# Mutating a minibinder against a putative pterin-4-alpha-carbinolamine dehydratase

The target is a bacterial putative pterin-4-alpha-carbinolamine dehydratase.

Target sequence: MNPLSSEQIAQQLGTLADGWEYADGKISKTYRFDDYYQTMAFVNAAAWVSHREDHHPDLEVGYNQCRVRYHTHDVNGLSENDFICAAKIDALLSL

Starting binder: QNYSSYKVLKLLESEGPEDKLFEGVVDFILSRARSMLEKGKGDPEELLDFLEELKKIVAGGKNAKKLIKKIKKFQKEVEKKAQ

The two are predicted to dock like this:
Amino acid sequence: MNPLSSEQIAQQLGTLADGWEYADGKISKTYRFDDYYQTMAFVNAAAWVSHREDHHPDLEVGYNQCRVRYHTHDVNGLSENDFICAAKIDALLSL
Amino acid sequence: QNYSSYKVLKLLESEGPEDKLFEGVVDFILSRARSMLEKGKGDPEELLDFLEELKKIVAGGKNAKKLIKKIKKFQKEVEKKAQ
């Protein structure tokens, strides 16, 4: 299995909602909330997506924000699954 | 318009209404909707339509009665503010 090329990464980023960035072999986005309870509720929902997809991001959780970072260890880089999961995390907020 | 509001519903349908984390996902969604209502954002009638569809999804899973009761309670709150 091979990681996505730089061209493939750029193309996939173009399909995601605003706020996803590519750096250091990973894609990441920071979500902001009104308070800690809403932030942790998001963390629970993100955990649900991660569990169902069997693909887990790194999370950096603050009192009113959460940074979500995806990569695929098996390819030492990014795979299509990173972008599929990123889109599903964004869908949690589509209200 | 309605299609963008329904992305979360499609996600819930595709992943399925199951396991110990799902009630928390519904709570997250309701919390966001309540925040919108309190801030006077969005169309209350569209929110009511959304909540009706959400009930159909949760009816197929565990704790359906509990979740439907929560959703119905919030629908009444939305109806009061939509007048």

All structures and binding changes described here are computational predictions, not laboratory measurements.

## Variant 1: E15L

The E15L variant is predicted to bind the target far more tightly than the starting design. Glu15, in the binder's first helix, forms a salt bridge with target Lys88 but also lies near the like-charged Glu53. Leucine gives up both interactions, keeps the contacts with target Trp48 and Arg52, and adds packing against Val49. Relief of repulsion and a better hydrophobic fit probably outweigh the lost salt bridge. Nearby, binder Asp19 meets target Trp48, while binder Glu18 leaves target Arg52. E15L becomes the incumbent.

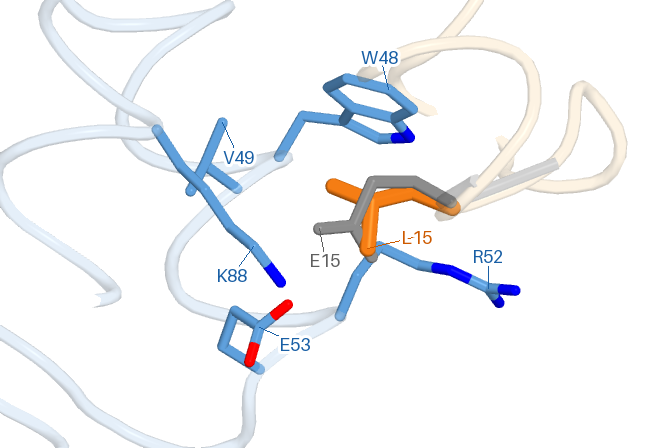
E15L, with the old side chain in gray, the new one in orange, and target Trp48, Val49, Arg52, Glu53 and Lys88 in blue. In every panel, a dashed line is a polar contact in that particular model; a bond that most other predictions lack is treated as absent in the text.

## Variant 2: R32A

In the R32A variant, predicted recognition of the target is much poorer than in the incumbent. Arg32, in the binder's second helix, lies against target Leu93 and hydrogen-bonds to its backbone. Alanine does neither and only grazes target Leu95, suggesting that this position needs a longer reach.

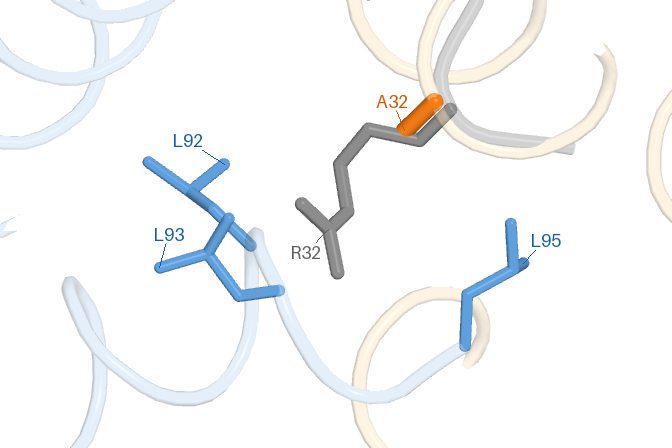
R32A beside target Leu92, Leu93 and Leu95.

## Variant 3: G16F+F28W

Summary for G16F+F28W: a large predicted setback. In the incumbent, loop residue Gly16 brushes target Trp48, while Phe28 of the second helix nestles among target residues including Ala41, Phe42, Leu92 and Leu93. The variant cannot be placed reliably. Tryptophan may overfill that hydrophobic site, or the loop may need glycine's flexibility.

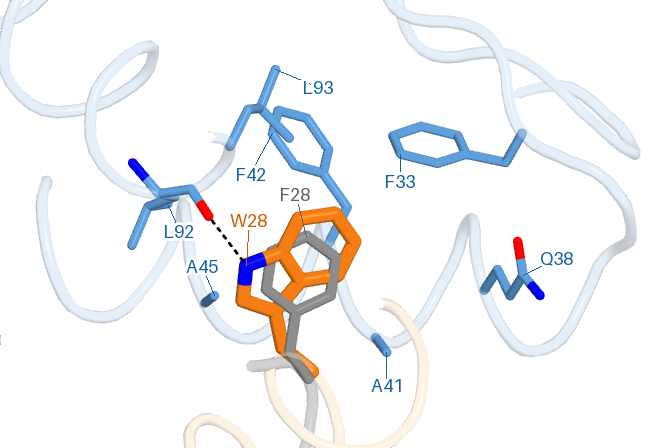
F28W with target Phe33, Ala41, Phe42, Ala45, Leu92 and Leu93.

## Variant 4: V25L+K39M

The V25L+K39M variant's engagement with the target is expected to fade sharply. On the incumbent's second helix, Val25 rests against target Ala45 and Trp48, and Lys39 pairs with target Asp34. Methionine cannot form that salt bridge, and leucine may crowd the valine site. With no dependable model of the complex, either could be responsible.

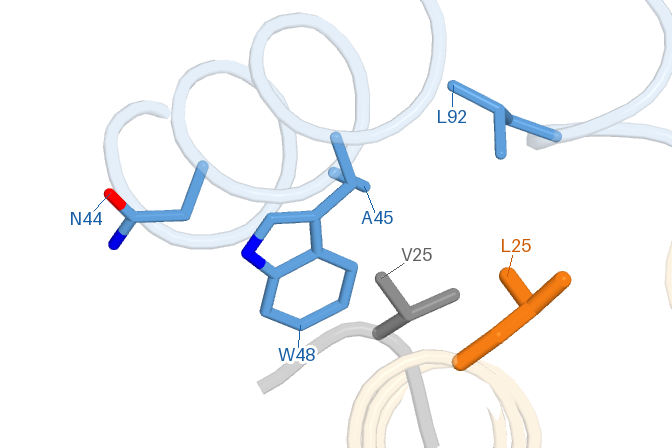
V25L among target Asn44, Ala45, Trp48 and Leu92.

## Variant 5: F28I

Here is what F28I does to this binder: it greatly lowers predicted affinity. No trustworthy binding arrangement emerges, and this time binder position 28 is the only change. Isoleucine is hydrophobic too, but its shorter, branched shape probably cannot replace a flat ring against target Phe42, Leu92 and Leu93.

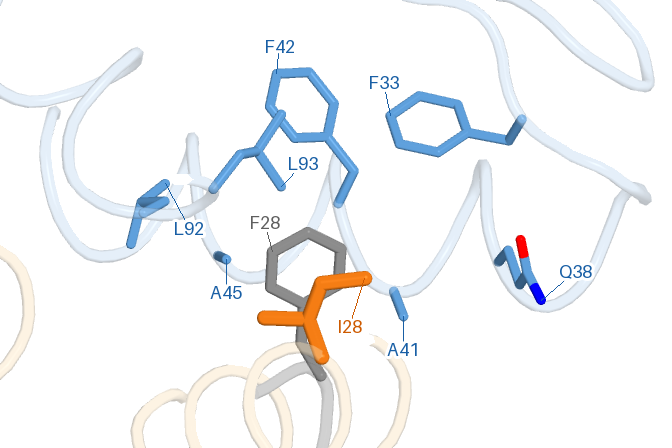
F28I with target Phe33, Ala41, Phe42, Ala45, Leu92 and Leu93.

## Variant 6: L15M+S31Q

If L15M+S31Q goes ahead, the incumbent is predicted to remain the better binder by far. Binder Met15 keeps leucine's partners, and Gln31 in the second helix only skims target Tyr37, Gln38 and Ala41, where serine skims Gln38. Binder Val8 loses its packing against target Leu92, but these modest changes do not readily explain so large a drop.

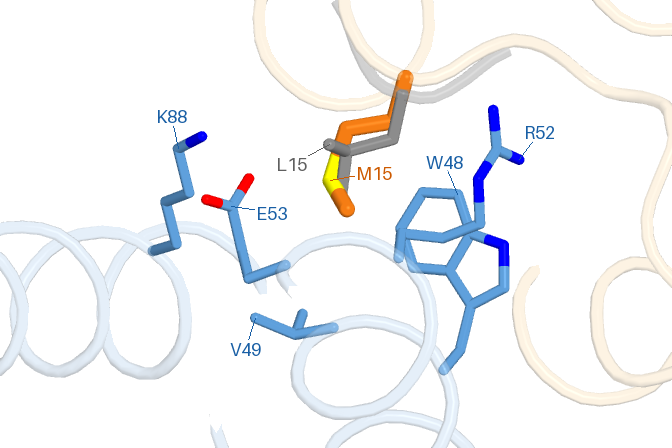
L15M beside target Trp48, Val49 and Arg52.

## Variant 7: F22Y+R32W

The F22Y+R32W variant is predicted to bind less tightly than the incumbent. In the binder's second helix, Tyr22 contacts target Trp48 as phenylalanine does. Trp32 preserves the hydrogen bond and packing with target Leu93 and adds Phe33 and Leu95. New hydrogen bonds appear elsewhere, though binder Asp19 and Met36 lose packing against target Trp48 and Leu95, respectively. Added contacts evidently do not guarantee a better design.

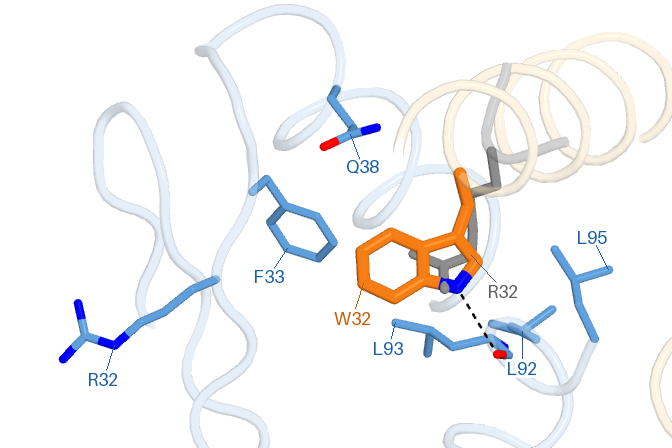
Binder mutation R32W near target Phe33, Gln38, Leu93 and Leu95.

## Variant 8: F22Y+I29Q

In the F22Y+I29Q variant, modelled recognition is far poorer than in the incumbent. Binder Tyr22 again lies against target Trp48. Ile29, in the second helix, has only a glancing contact with target Leu95, whereas glutamine hydrogen-bonds to the backbone of target Leu92. Binder Arg32 gains a bond to the target's Leu95 backbone, but binder Leu15 loses target Val49. Polar bonds may be poor compensation for lost hydrophobic character, although neither mutation is tested alone.

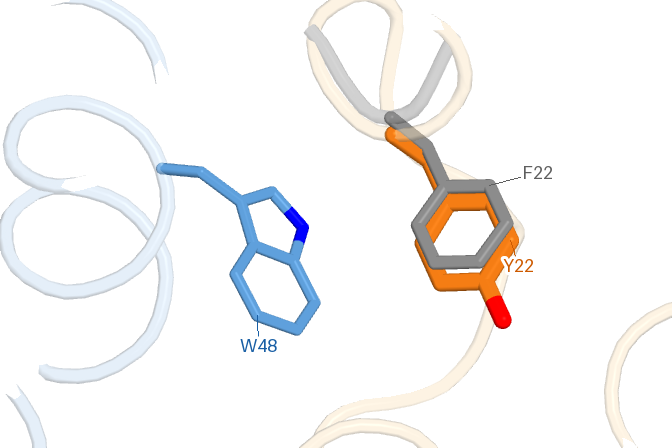
F22Y next to target Trp48.

## Variant 9: V8N

Summary for V8N: a major setback in predicted binding. Val8, in the incumbent's first helix, sits against target Ala91 and Leu92 and makes a backbone hydrogen bond to Ser94. Asparagine keeps that bond and adds another to the Ser94 backbone, but loses the packing. The nonpolar contact appears to matter more.

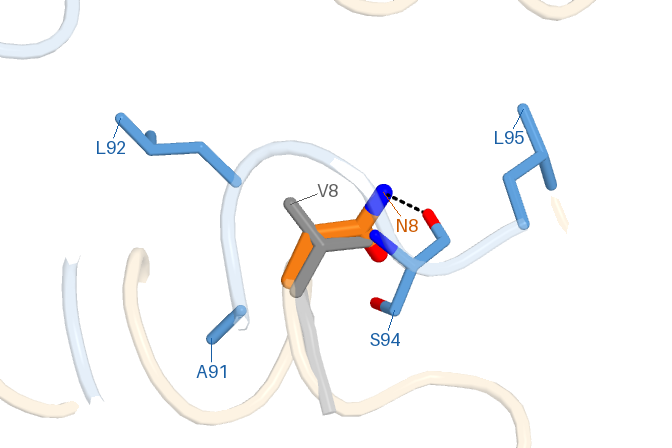
V8N with target Ala91, Leu92, Ser94 and Leu95.

## Variant 10: S5Q+L21Q

With S5Q+L21Q, engagement with the target is expected to weaken. Binder loop position 5 gives up only a faint touch on target Ser94. Leu21, in the second helix, covers target Ala47 and Trp48 and bonds to Asn44 through its backbone. Glutamine retains only Trp48, a contact that binder Leu11 now loses. Position 21 is the likelier cause.

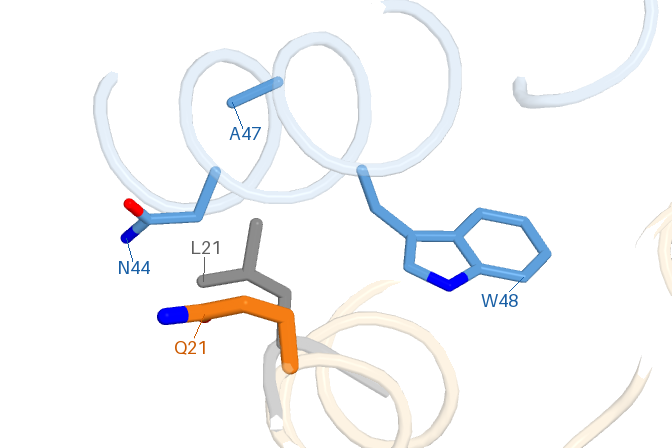
L21Q beside target Asn44, Ala47 and Trp48.

## Variant 11: Y6F+L15M

Y6F+L15M lowers this binder's predicted affinity. Position 6 in the first helix has no lasting target contact as either residue. Met15 again keeps leucine's partners, and binder Tyr3 gains packing against target Leu95. The contacts do not explain the loss. Both Met15 variants fall behind, hinting that leucine fits better, but each carries another mutation.

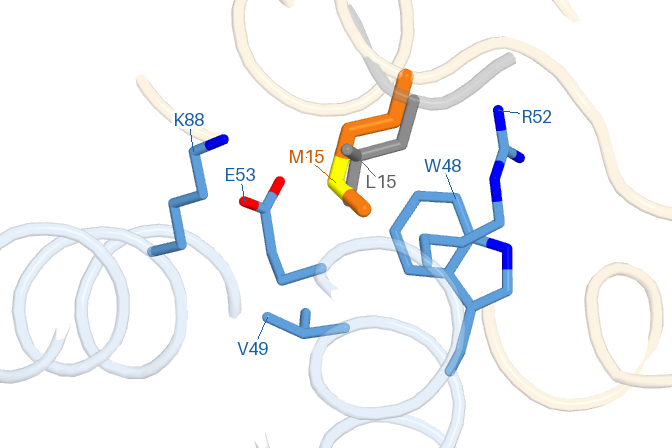
L15M with target Trp48, Val49, Arg52, Glu53 and Lys88.

## Variant 12: L11H

If L11H is made, the incumbent is expected to be much the stronger binder. Leu11, in the first helix, fits among target Trp48, Lys88, Ala91 and Leu92. The variant's placement is uncertain, but a polar, rigid histidine ring plausibly suits this largely hydrophobic site poorly.

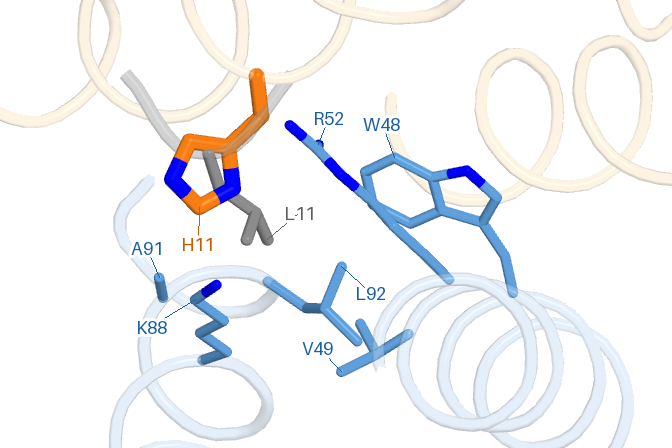
L11H among target Trp48, Lys88, Ala91 and Leu92.

## Variant 13: S4R+V8L

The S4R+V8L variant is predicted to bind more tightly than the incumbent. Binder Leu8 keeps valine's contact with target Leu92 and its backbone bond to Ser94, and trades Ala91 for Leu95. In the binder's opening loop, Arg4 just grazes target Ser94, where serine has no stable contact. Leucine's longer hydrophobic reach is the likelier source of the gain, though it is not isolated. Both mutations join E15L in the new incumbent.

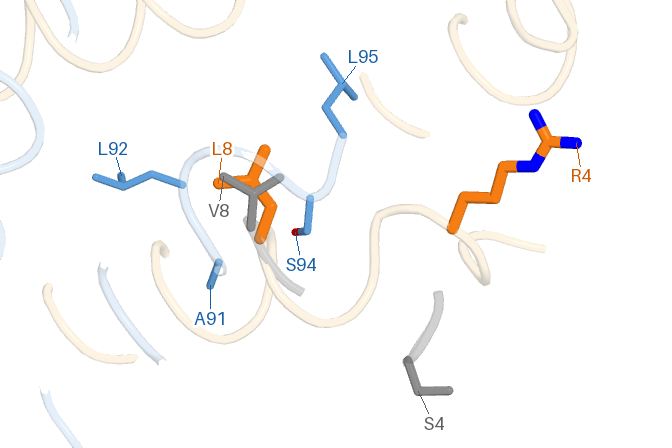
V8L and S4R with target Ala91, Leu92, Ser94 and Leu95.

## Variant 14: K20Y+L21D

In the K20Y+L21D variant, computed recognition falls far below the incumbent's. Binder loop residue 20 goes from no steady contact to brushing target Asn44, Ala47 and Trp48. Asp21 touches and hydrogen-bonds to target Asn44 but abandons leucine's packing against Ala47 and Trp48. A new bond from binder Ser31 to target Gln38 apparently cannot compensate.

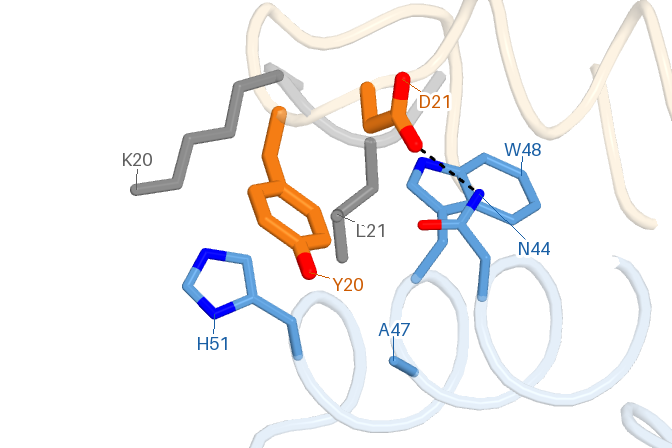
L21D and K20Y near target Asn44, Ala47, Trp48 and His51.

## Variant 15: L21D+M36L

Summary for L21D+M36L: a severe predicted setback. Leu36, in the binder's second helix, maintains methionine's contact with target Leu95. Asp21 keeps target Trp48 but loses Asn44 and Ala47, and binder Leu11 and Leu12 both come away from Trp48. A charge here may disturb the surrounding hydrophobic cluster.

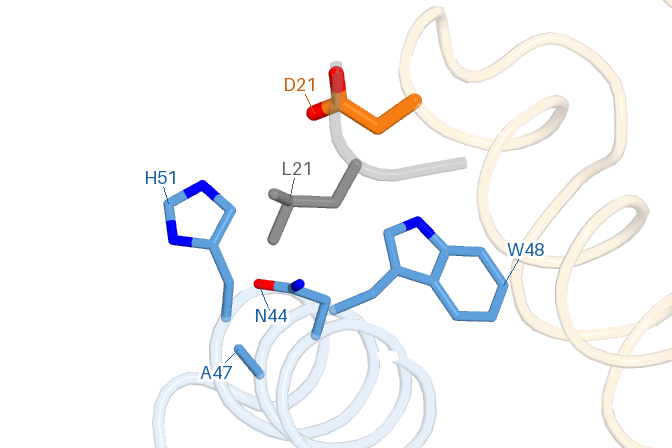
L21D beside target Asn44, Ala47, Trp48 and His51.

## Variant 16: S14E+L21D

The S14E+L21D variant's engagement is predicted to drop steeply. Glu14, in the binder's first helix, lightly touches target Arg52 and Lys88, where serine has no steady partner. Asp21 again retains only target Trp48. Binder Asp19 swaps packing for a salt bridge with target Arg52, while binder Leu8 loses its bond to target Ser94 and binder Val25 leaves target Ala45. Every L21D pairing fares badly, which implicates the aspartate.

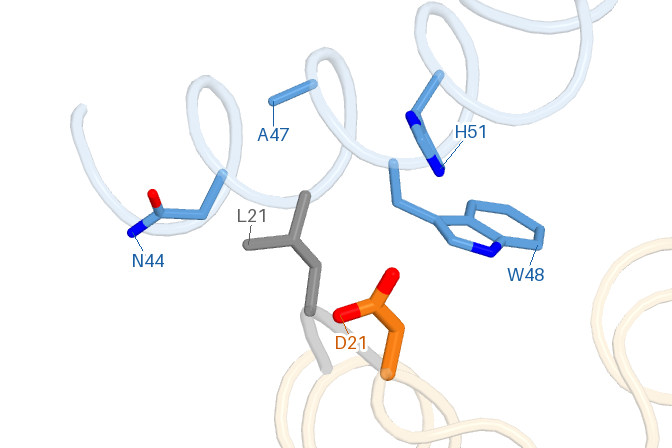
L21D with target Asn44, Ala47, Trp48 and His51.

## Variant 17: L8S

L8S sharply lowers this binder's computed affinity. Serine forms hydrogen bonds with the target backbone at Ala91 and Ser94 but forfeits leucine's packing against Leu92 and Leu95. As with asparagine, polar bonds seem unable to replace a hydrophobic side chain here.

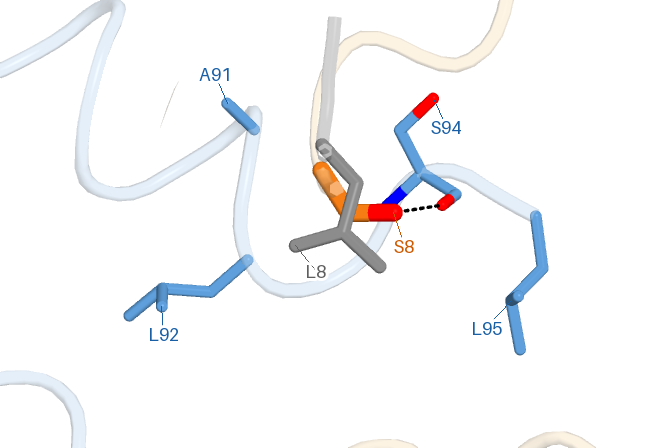
L8S near target Ala91, Leu92, Ser94 and Leu95.

## Variant 18: G24P

If G24P goes ahead, the incumbent is predicted to stay far ahead as a binder. Gly24, in the second helix, only skirts target Asn44, and the variant yields no reliable complex. Proline lacks a backbone amide hydrogen and may distort the helix that carries binder Leu21, Val25 and Phe28.

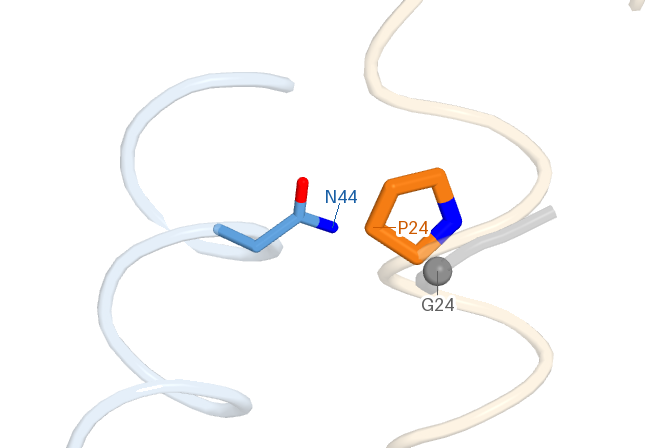
G24P laid onto the incumbent's pose, beside target Asn44.

## Final design: S4R+V8L+E15L

Variant 13 is the best overall. It is predicted to bind far better than the starting design, and its interface is modelled with confidence.

Final sequence: QNYRSYKLLKLLESLGPEDKLFEGVVDFILSRARSMLEKGKGDPEELLDFLEELKKIVAGGKNAKKLIKKIKKFQKEVEKKAQ

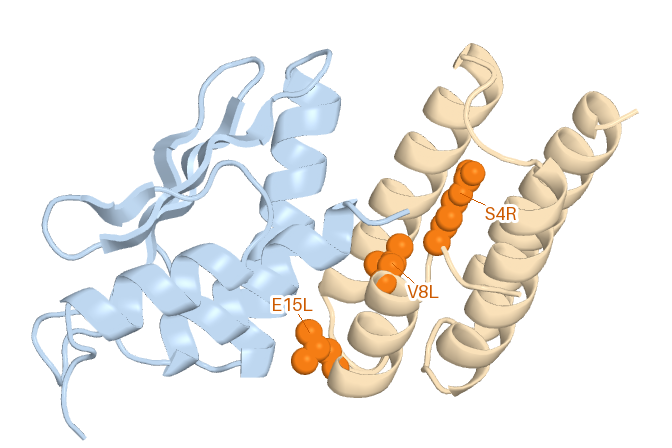
The final complex, with the target in pale blue, the binder in pale orange and the side chains changed by S4R+V8L+E15L as orange spheres.

## What this target wants

The predictions favor hydrophobic cover around target Trp48, supplied by binder Leu11, Leu12, Leu15, Leu21, Phe22 and Val25. Leucine is strongly preferred to glutamate at position 15, near target Val49 and Glu53. Around target Leu92, Leu93 and Leu95, they favor phenylalanine at binder position 28, an aliphatic residue such as leucine at 8, and arginine at 32 to reach the target backbone. Binder Lys39 retains a salt bridge to target Asp34, though its value is not tested alone.

The predictions argue against polar or charged residues at binder positions 8, 11 and 21, reshaping Phe28, truncating Arg32, and proline at 24. Above all, they discourage giving up hydrophobic packing to gain a hydrogen bond.